The target is a PqqD family protein from an unclassified Sphingobacterium, possibly a single domain of it.

Target sequence: MKIRSELTLRKIGDDYLIVEPDQGMVDFSRVFSLNHTAAYLFTQLQGKEFEMESAQMLLKERYGITEDVADRDSKTIIGLFRKENLLYP

Starting nanobody, numbered sequentially along the chain: QVQLAETGGGLVQPGGARTLSCAASESLESIYLMGWYRQAPGKPRELVAEINRDGSTRYGDSLKGRFTISRDNAANTVNLQMNNLAPEDTALYYCNAIKRGRFLSRGYWGQGTQVTVSS

Folding the sequences together gives this model.
Amino acid sequence: MKIRSELTLRKIGDDYLIVEPDQGMVDFSRVFSLNHTAAYLFTQLQGKEFEMESAQMLLKERYGITEDVADRDSKTIIGLFRKENLLYP
Amino acid sequence: QVQLAETGGGLVQPGGARTLSCAASESLESIYLMGWYRQAPGKPRELVAEINRDGSTRYGDSLKGRFTISRDNAANTVNLQMNNLAPEDTALYYCNAIKRGRFLSRGYWGQGTQVTVSS
């Protein structure tokens, strides 16, 4: 899996807005923002070919959570990235 | 998914006032941020006003205190009071809502309502 390399994050309040380069601004028809946890995975995994286990390990190390919580949350976050077309096909 | 319906647009004389209303299909308590944007022909869409769930507000720089945003949680509406309207305020006005998820927040847009200030 690989996160689209052209996407950038801009911090707005406590959240991180996904910005596409062609507009320099968020596409107003499809506004997405990530919380700090999802943004952490985005920034750590972008530019890499990764597997689901990499996302799980990043959450475990960063937040000191149990393996079951890290597995569930990583699958949820990466599933959202796929659903919202943040990953290459 | 949140559906937004704008009302209150139309033709207005210069110096006039108008209130735009945006009805949400969900309780405003589940919506983190609501706001109004506008787009004039050939221009980018710009922030007019936004209001957080806690009631704090933010306004676009060019409005000079002429506009006031408010929320009515019981009616599930967000209202934009526009005063001292001028021809440069002519635009399509869009309602926007940000619904907060656990990891991702998603934005929704209305279809827009046209405000036209006669010259």

All structures and binding effects here are computed predictions, with no experimental measurements behind them.

The first candidate makes R106I in the binder's CDR3 loop. Arg106 has no assignable contacts, since the starting design has no reliable placement on the target. Predicted binding is greatly improved, and this becomes the incumbent. Ile106 lies against target Arg30, Val31 and Glu84. The edit probably removes a positive charge near Arg30 and gives that strand a compact nonpolar partner.

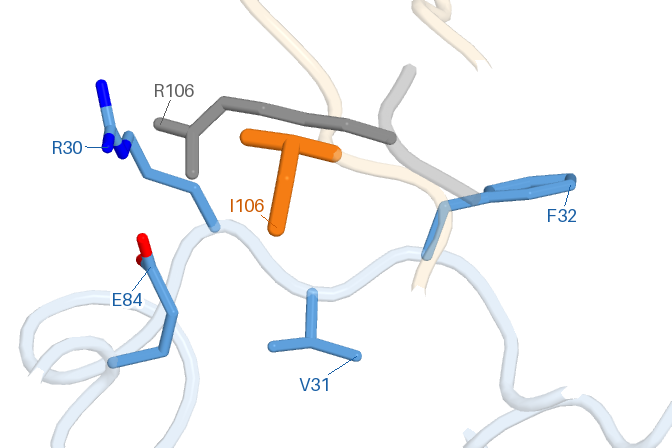
R106I beside target Arg30, Val31, Phe32 and Glu84, with the old side chain gray, the new one orange and target residues blue. Here and below, any dashes link polar atoms that lie close in one sampled model; the discussion ignores those that don't recur across predictions.

R100V/L104N/G107Q edits CDR3 at three places. Binder Arg100 forms a salt bridge with target Asp15, Leu104 rests on target Leu34 and Leu80, and Gly107 has a backbone hydrogen bond with target Arg30. The set is expected to hurt badly. No dependable pose remains, and the cause cannot be assigned to one edit.

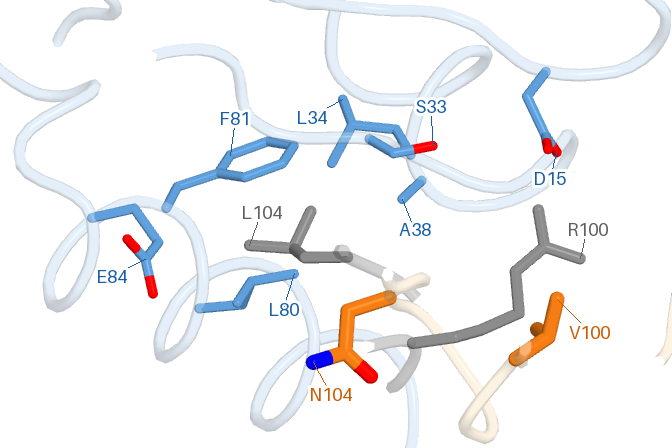
L104N and R100V with target Asp15, Leu34, Leu80 and nearby residues.

R100F/L104F puts aromatic rings in place of the same salt-bridging arginine and packed leucine. Predicted binding is sharply reduced, and the complex becomes uncertain. Both this candidate and the previous one give up the charge pair with target Asp15, which may matter here, though crowding by Phe104 is also possible.

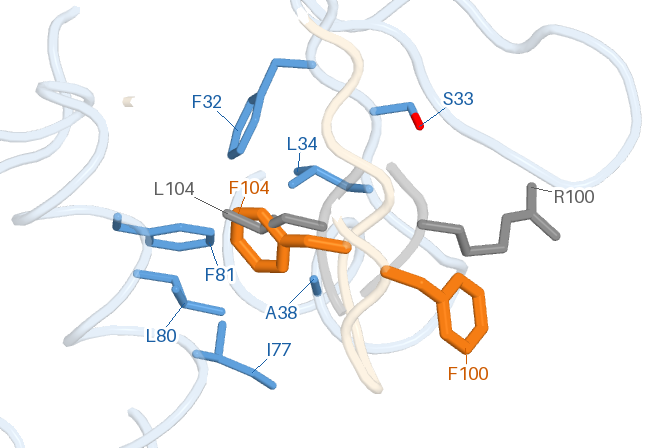
L104F and R100F with target Phe32, Leu34, Leu80 and their neighbours.

F103V shrinks binder Phe103, whose backbone bonds to target Asn35 while its ring sits against the helical residues Thr37, Asp73, Thr76, Ile77 and Leu80. This edit alone is expected to hurt severely. The nanobody loses its defined placement, suggesting that the ring is an anchor and valine is too small to replace it.

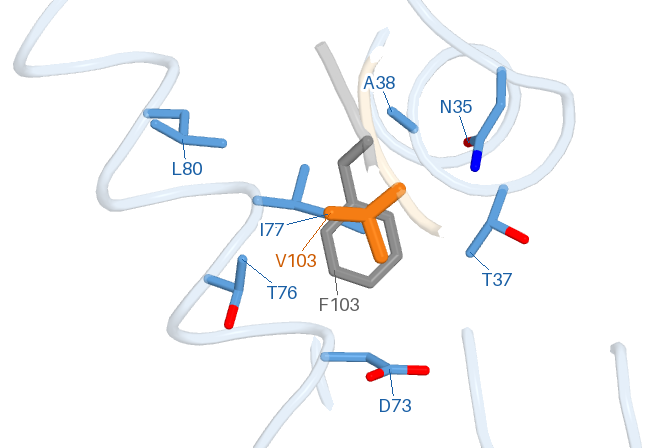
F103V with target Asn35, Thr37, Asp73, Thr76, Ile77 and Leu80.

N52D/L104N changes binder Asn52 in CDR2, which has no stable target contact, and Leu104, which touches target Leu34 and Leu80. Predicted binding is improved, and the incumbent takes both edits. Asp52 also lacks a stable contact, while Asn104 lies on target Phe32 and Leu80.

The loop's other contacts shift too. Binder Gly107 gains a backbone bond with target Val31, Tyr108 meets Arg30, and Phe103 rests on Asn35 while leaving Leu80. Target Phe32 loses its contact with binder Ile98 and its backbone bond with Ser105. Asparagine may let the loop pair better with the target strand, but its effect is not separated from that of N52D.

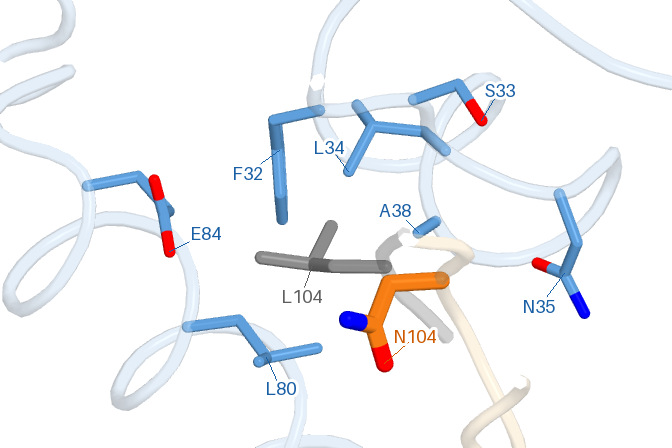
L104N with target Phe32, Leu34, Leu80 and surrounding residues.

N104L/S105D/I106V alters the middle of this stretch. Binder Asn104 touches target Phe32 and Leu80, Ser105 pairs with the backbone of Ser33, and Ile106 lies on Arg30 and Phe32. A large reduction in predicted binding follows. Leu104 reaches target Val31, Leu34, Leu80 and Phe81, Asp105 bonds to Phe32 and Ser33, and Val106 touches Arg30 and Glu84. However, the backbone bonds from binder Gly107 to target Val31 and from Trp109 to Ser29 disappear, as does Phe103's packing on Asn35. The added nonpolar contact apparently cannot make up for disturbed strand pairing.

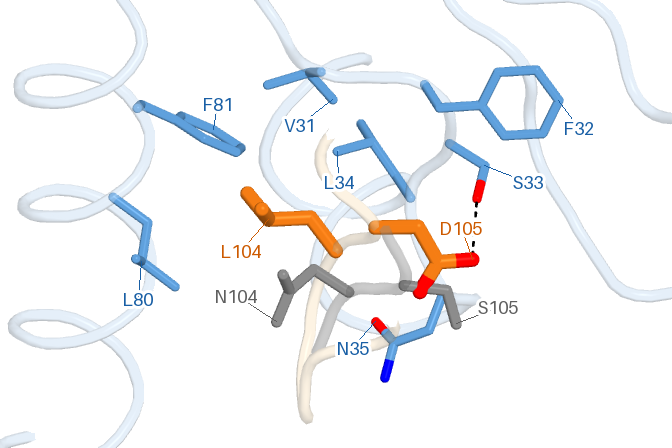
N104L and S105D with target Val31, Phe32, Ser33, Leu34, Leu80 and Phe81.

F103D swaps the ring that touches target Asn35, Thr37, Asp73, Thr76 and Ile77 for a short acid. Predicted binding is greatly reduced, with no trustworthy pose. Aspartate probably leaves the site unfilled while bringing negative charge near Asp73.

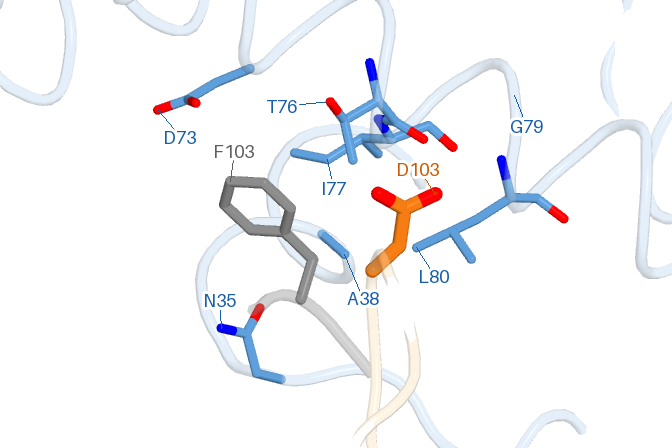
F103D laid onto the earlier design's pose, with target Asn35, Asp73, Thr76, Ile77 and Leu80.

R102S/S105N/G107Y includes binder Arg102, which forms a salt bridge with target Asp73 and bonds to Asn35 through its backbone, but also sits near the like-charged Arg72. Ser105 and Gly107 pair with target Ser33 and Val31. Together the edits are expected to hurt greatly. The binder has no settled position, so contacts cannot show which edit is responsible.

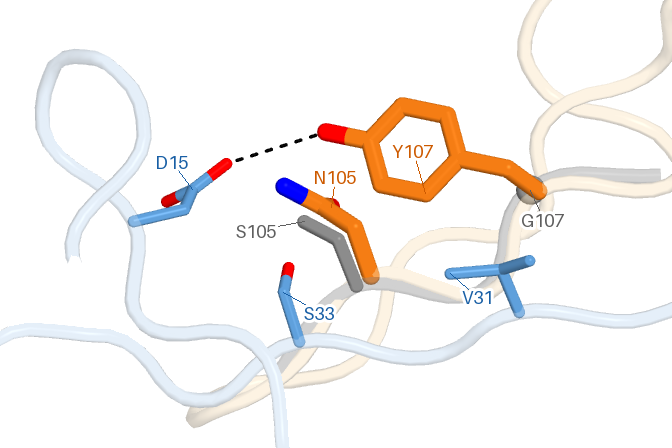
G107Y and S105N with target Asp15, Val31 and Ser33.

R102Y replaces only the arginine beside target Arg72 and Asp73. Predicted binding is essentially unchanged, and the incumbent stays. Tyr102 keeps the backbone bond to Asn35 and loses both the salt bridge and the repulsion, which may roughly cancel.

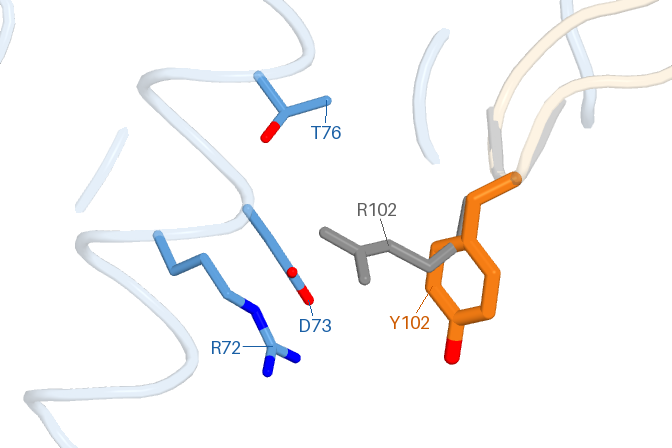
R102Y with target Arg72, Asp73 and Thr76.

R100H/R102K/S105L changes binder Arg100, which now has no stable target contact, along with Arg102 by target Asp73 and Ser105 on Ser33. Predicted binding falls steeply, and the pose is unresolved. Since position 102 accepts tyrosine and Arg100 is no longer engaged, a bulky leucine at 105 is a plausible but untested cause.

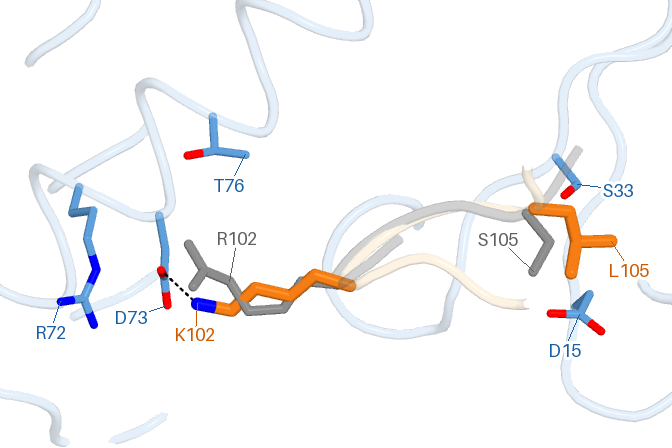
R102K and S105L with target Asp15, Ser33, Arg72, Asp73 and Thr76.

R102F/F103W edits the arginine paired with target Asp73 and the neighbouring ring against the helices. This pair is expected to hurt, and the incumbent stays. Both new residues keep their backbone bonds to target Asn35, but the salt bridge is gone. Trp103 touches Thr37, Asp73, Ile77 and Leu80, and no longer packs against Asn35 or Thr76. The larger ring may fit less well, although R102F could contribute.

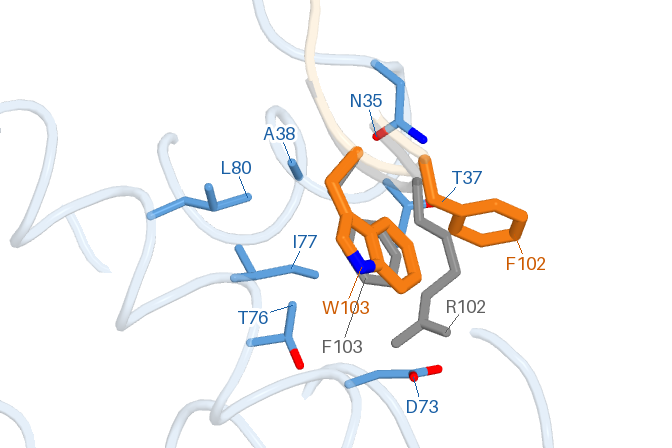
F103W and R102F with target Asn35, Thr37, Asp73, Thr76, Ile77 and Leu80.

F103T/I106E/G107N places polar residues at the ring site, at the isoleucine on target Arg30 and Phe32, and at the glycine paired with Val31. Predicted binding is much reduced. No clear complex emerges, plausibly because two nonpolar contact residues are removed at once.

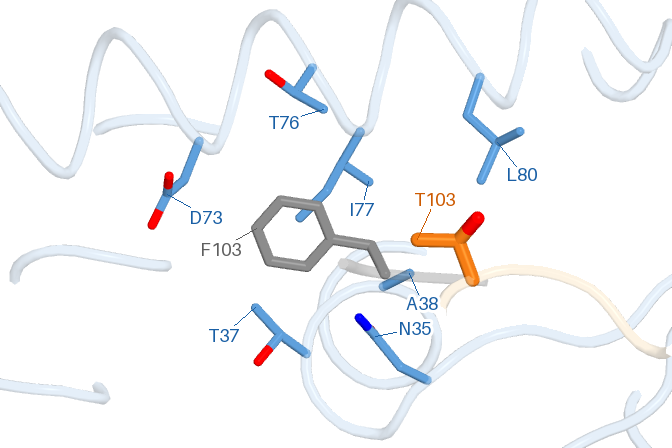
F103T with target Asn35, Thr37, Asp73, Thr76, Ile77 and Leu80.

F103I sets a branched aliphatic side chain where the ring meets target Thr37, Thr76 and Ile77. It is expected to hurt heavily, and its placement is unreliable. As with valine, nonpolar character seems insufficient without the ring's size and flat shape.

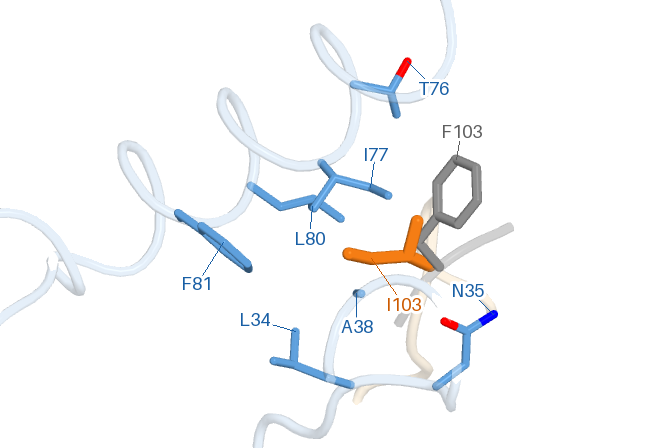
F103I laid onto the earlier design's pose, with target Leu34, Asn35, Thr76, Ile77 and Leu80.

F103P/S105N changes two binder residues whose backbones bond to target Asn35 and Ser33, respectively. The drop in predicted binding is large, and no firm pose is found. Proline lacks both the aromatic ring and a backbone NH, either of which could matter, and the share due to S105N is unknown.

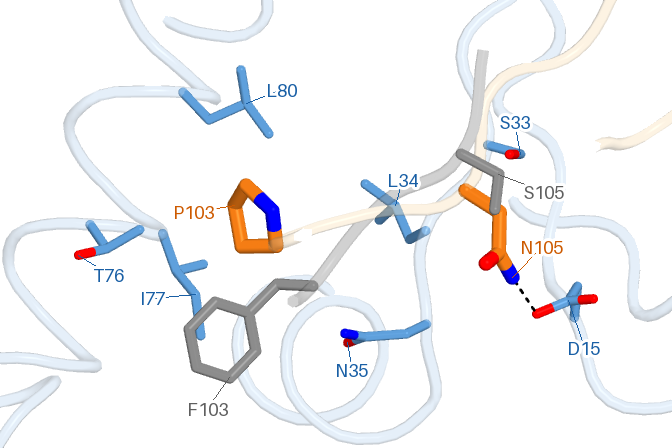
F103P and S105N with target Ser33, Asn35, Thr76, Ile77 and Leu80.

R100K/Y108F edits the unengaged binder Arg100 and Tyr108, which lies against target Arg30. Predicted binding is about unchanged, so neither edit is kept. Lys100 makes no stable contact and Phe108 still rests on Arg30, suggesting that the tyrosine hydroxyl adds little.

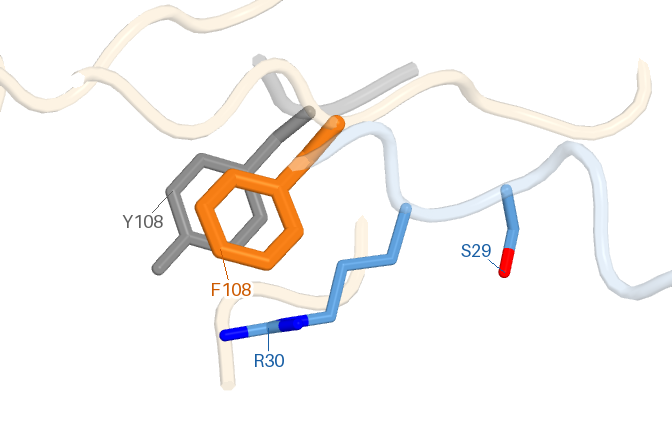
Y108F with target Ser29 and Arg30.

E29S/D54G/G107Q removes two binder acids, Glu29 in CDR1 and Asp54 in CDR2, neither in stable contact with the target. It also replaces the glycine paired with target Val31. The combination is expected to help and becomes the incumbent. Ser29 and Gly54 likewise lack stable contacts, and Gln107 keeps the backbone bond. The contacts do not explain the gain, but they show that position 107 need not be glycine.

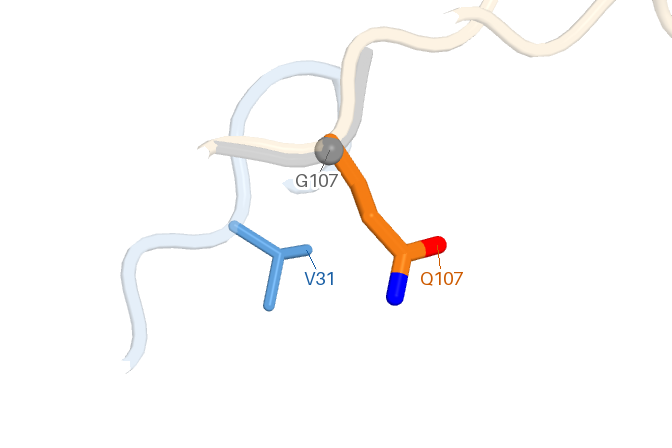
G107Q with target Val31.

F103V/N104Q shortens the side chain against the target helices and lengthens the amide on target Phe32 and Leu80. Predicted binding is far lower, with no credible pose. F103V had this effect alone in an earlier incumbent, so little can be inferred about glutamine at 104.

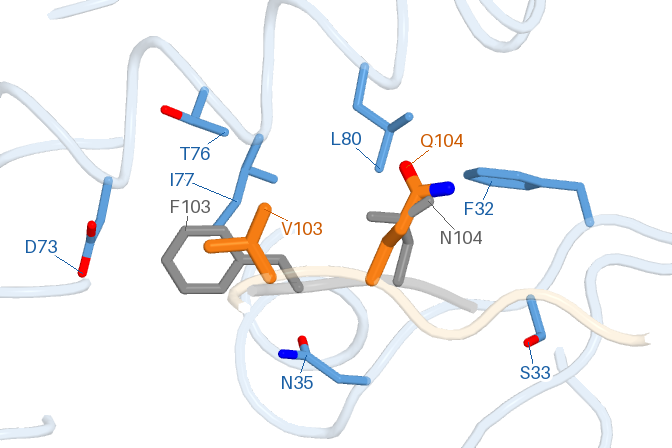
F103V and N104Q with target Phe32, Asn35, Asp73, Thr76, Ile77 and Leu80.

F103Q/I106M puts flexible side chains in place of the ring by target Ile77 and the isoleucine on Arg30 and Phe32. The pair is expected to hurt substantially, and the placement is again uncertain. Loss of the ring is the likely reason, leaving methionine's own effect open.

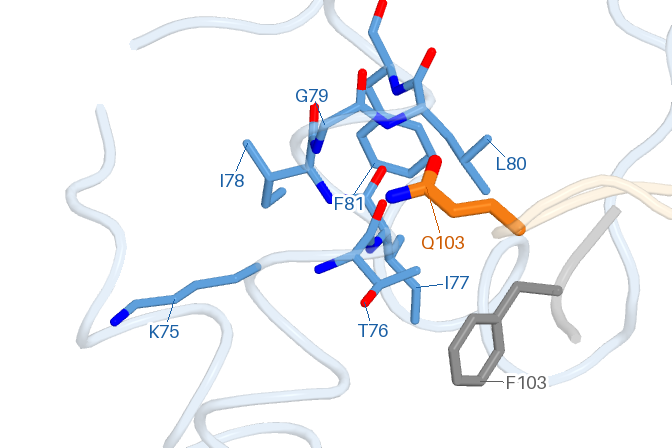
F103Q laid onto the earlier design's pose, with target Thr76, Ile77, Leu80 and Phe81.

The best design overall carries E29S/N52D/D54G/L104N/R106I/G107Q. Its predicted binding is greatly improved over the start, and its interface is modelled with confidence.

Final sequence: QVQLAETGGGLVQPGGARTLSCAASESLSSIYLMGWYRQAPGKPRELVAEIDRGGSTRYGDSLKGRFTISRDNAANTVNLQMNNLAPEDTALYYCNAIKRGRFNSIQYWGQGTQVTVSS

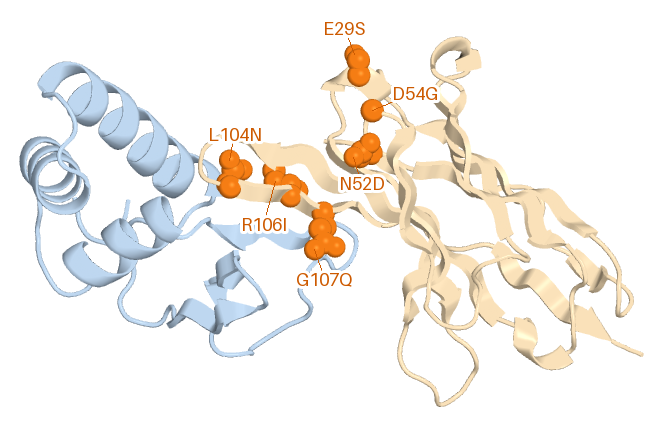
The whole final complex, with the target pale blue, the binder pale orange and side chains that differ from the start as orange spheres.

Against this target, the predictions favor a CDR3 that runs along the stretch from Ser29 to Asn35. Binder residues 103, 105, 107 and 109 pair backbone to backbone with target Asn35, Ser33, Val31 and Ser29, and binder Gln1 adds a hydrogen bond to Arg30.

For side chains, they favor phenylalanine at 103, seated against target Asn35, Thr37, Asp73, Thr76 and Ile77, and isoleucine at 106, against Arg30 and Phe32. Asparagine at 104 and serine at 105 suit the modelled pairing, though neither position is edited alone. Position 102 accepts arginine or tyrosine, 107 glycine or glutamine, and 108 tyrosine or phenylalanine.

The changes to avoid are a non-aromatic residue at 103, arginine at 106, and added packing that costs backbone bonds to the target strand.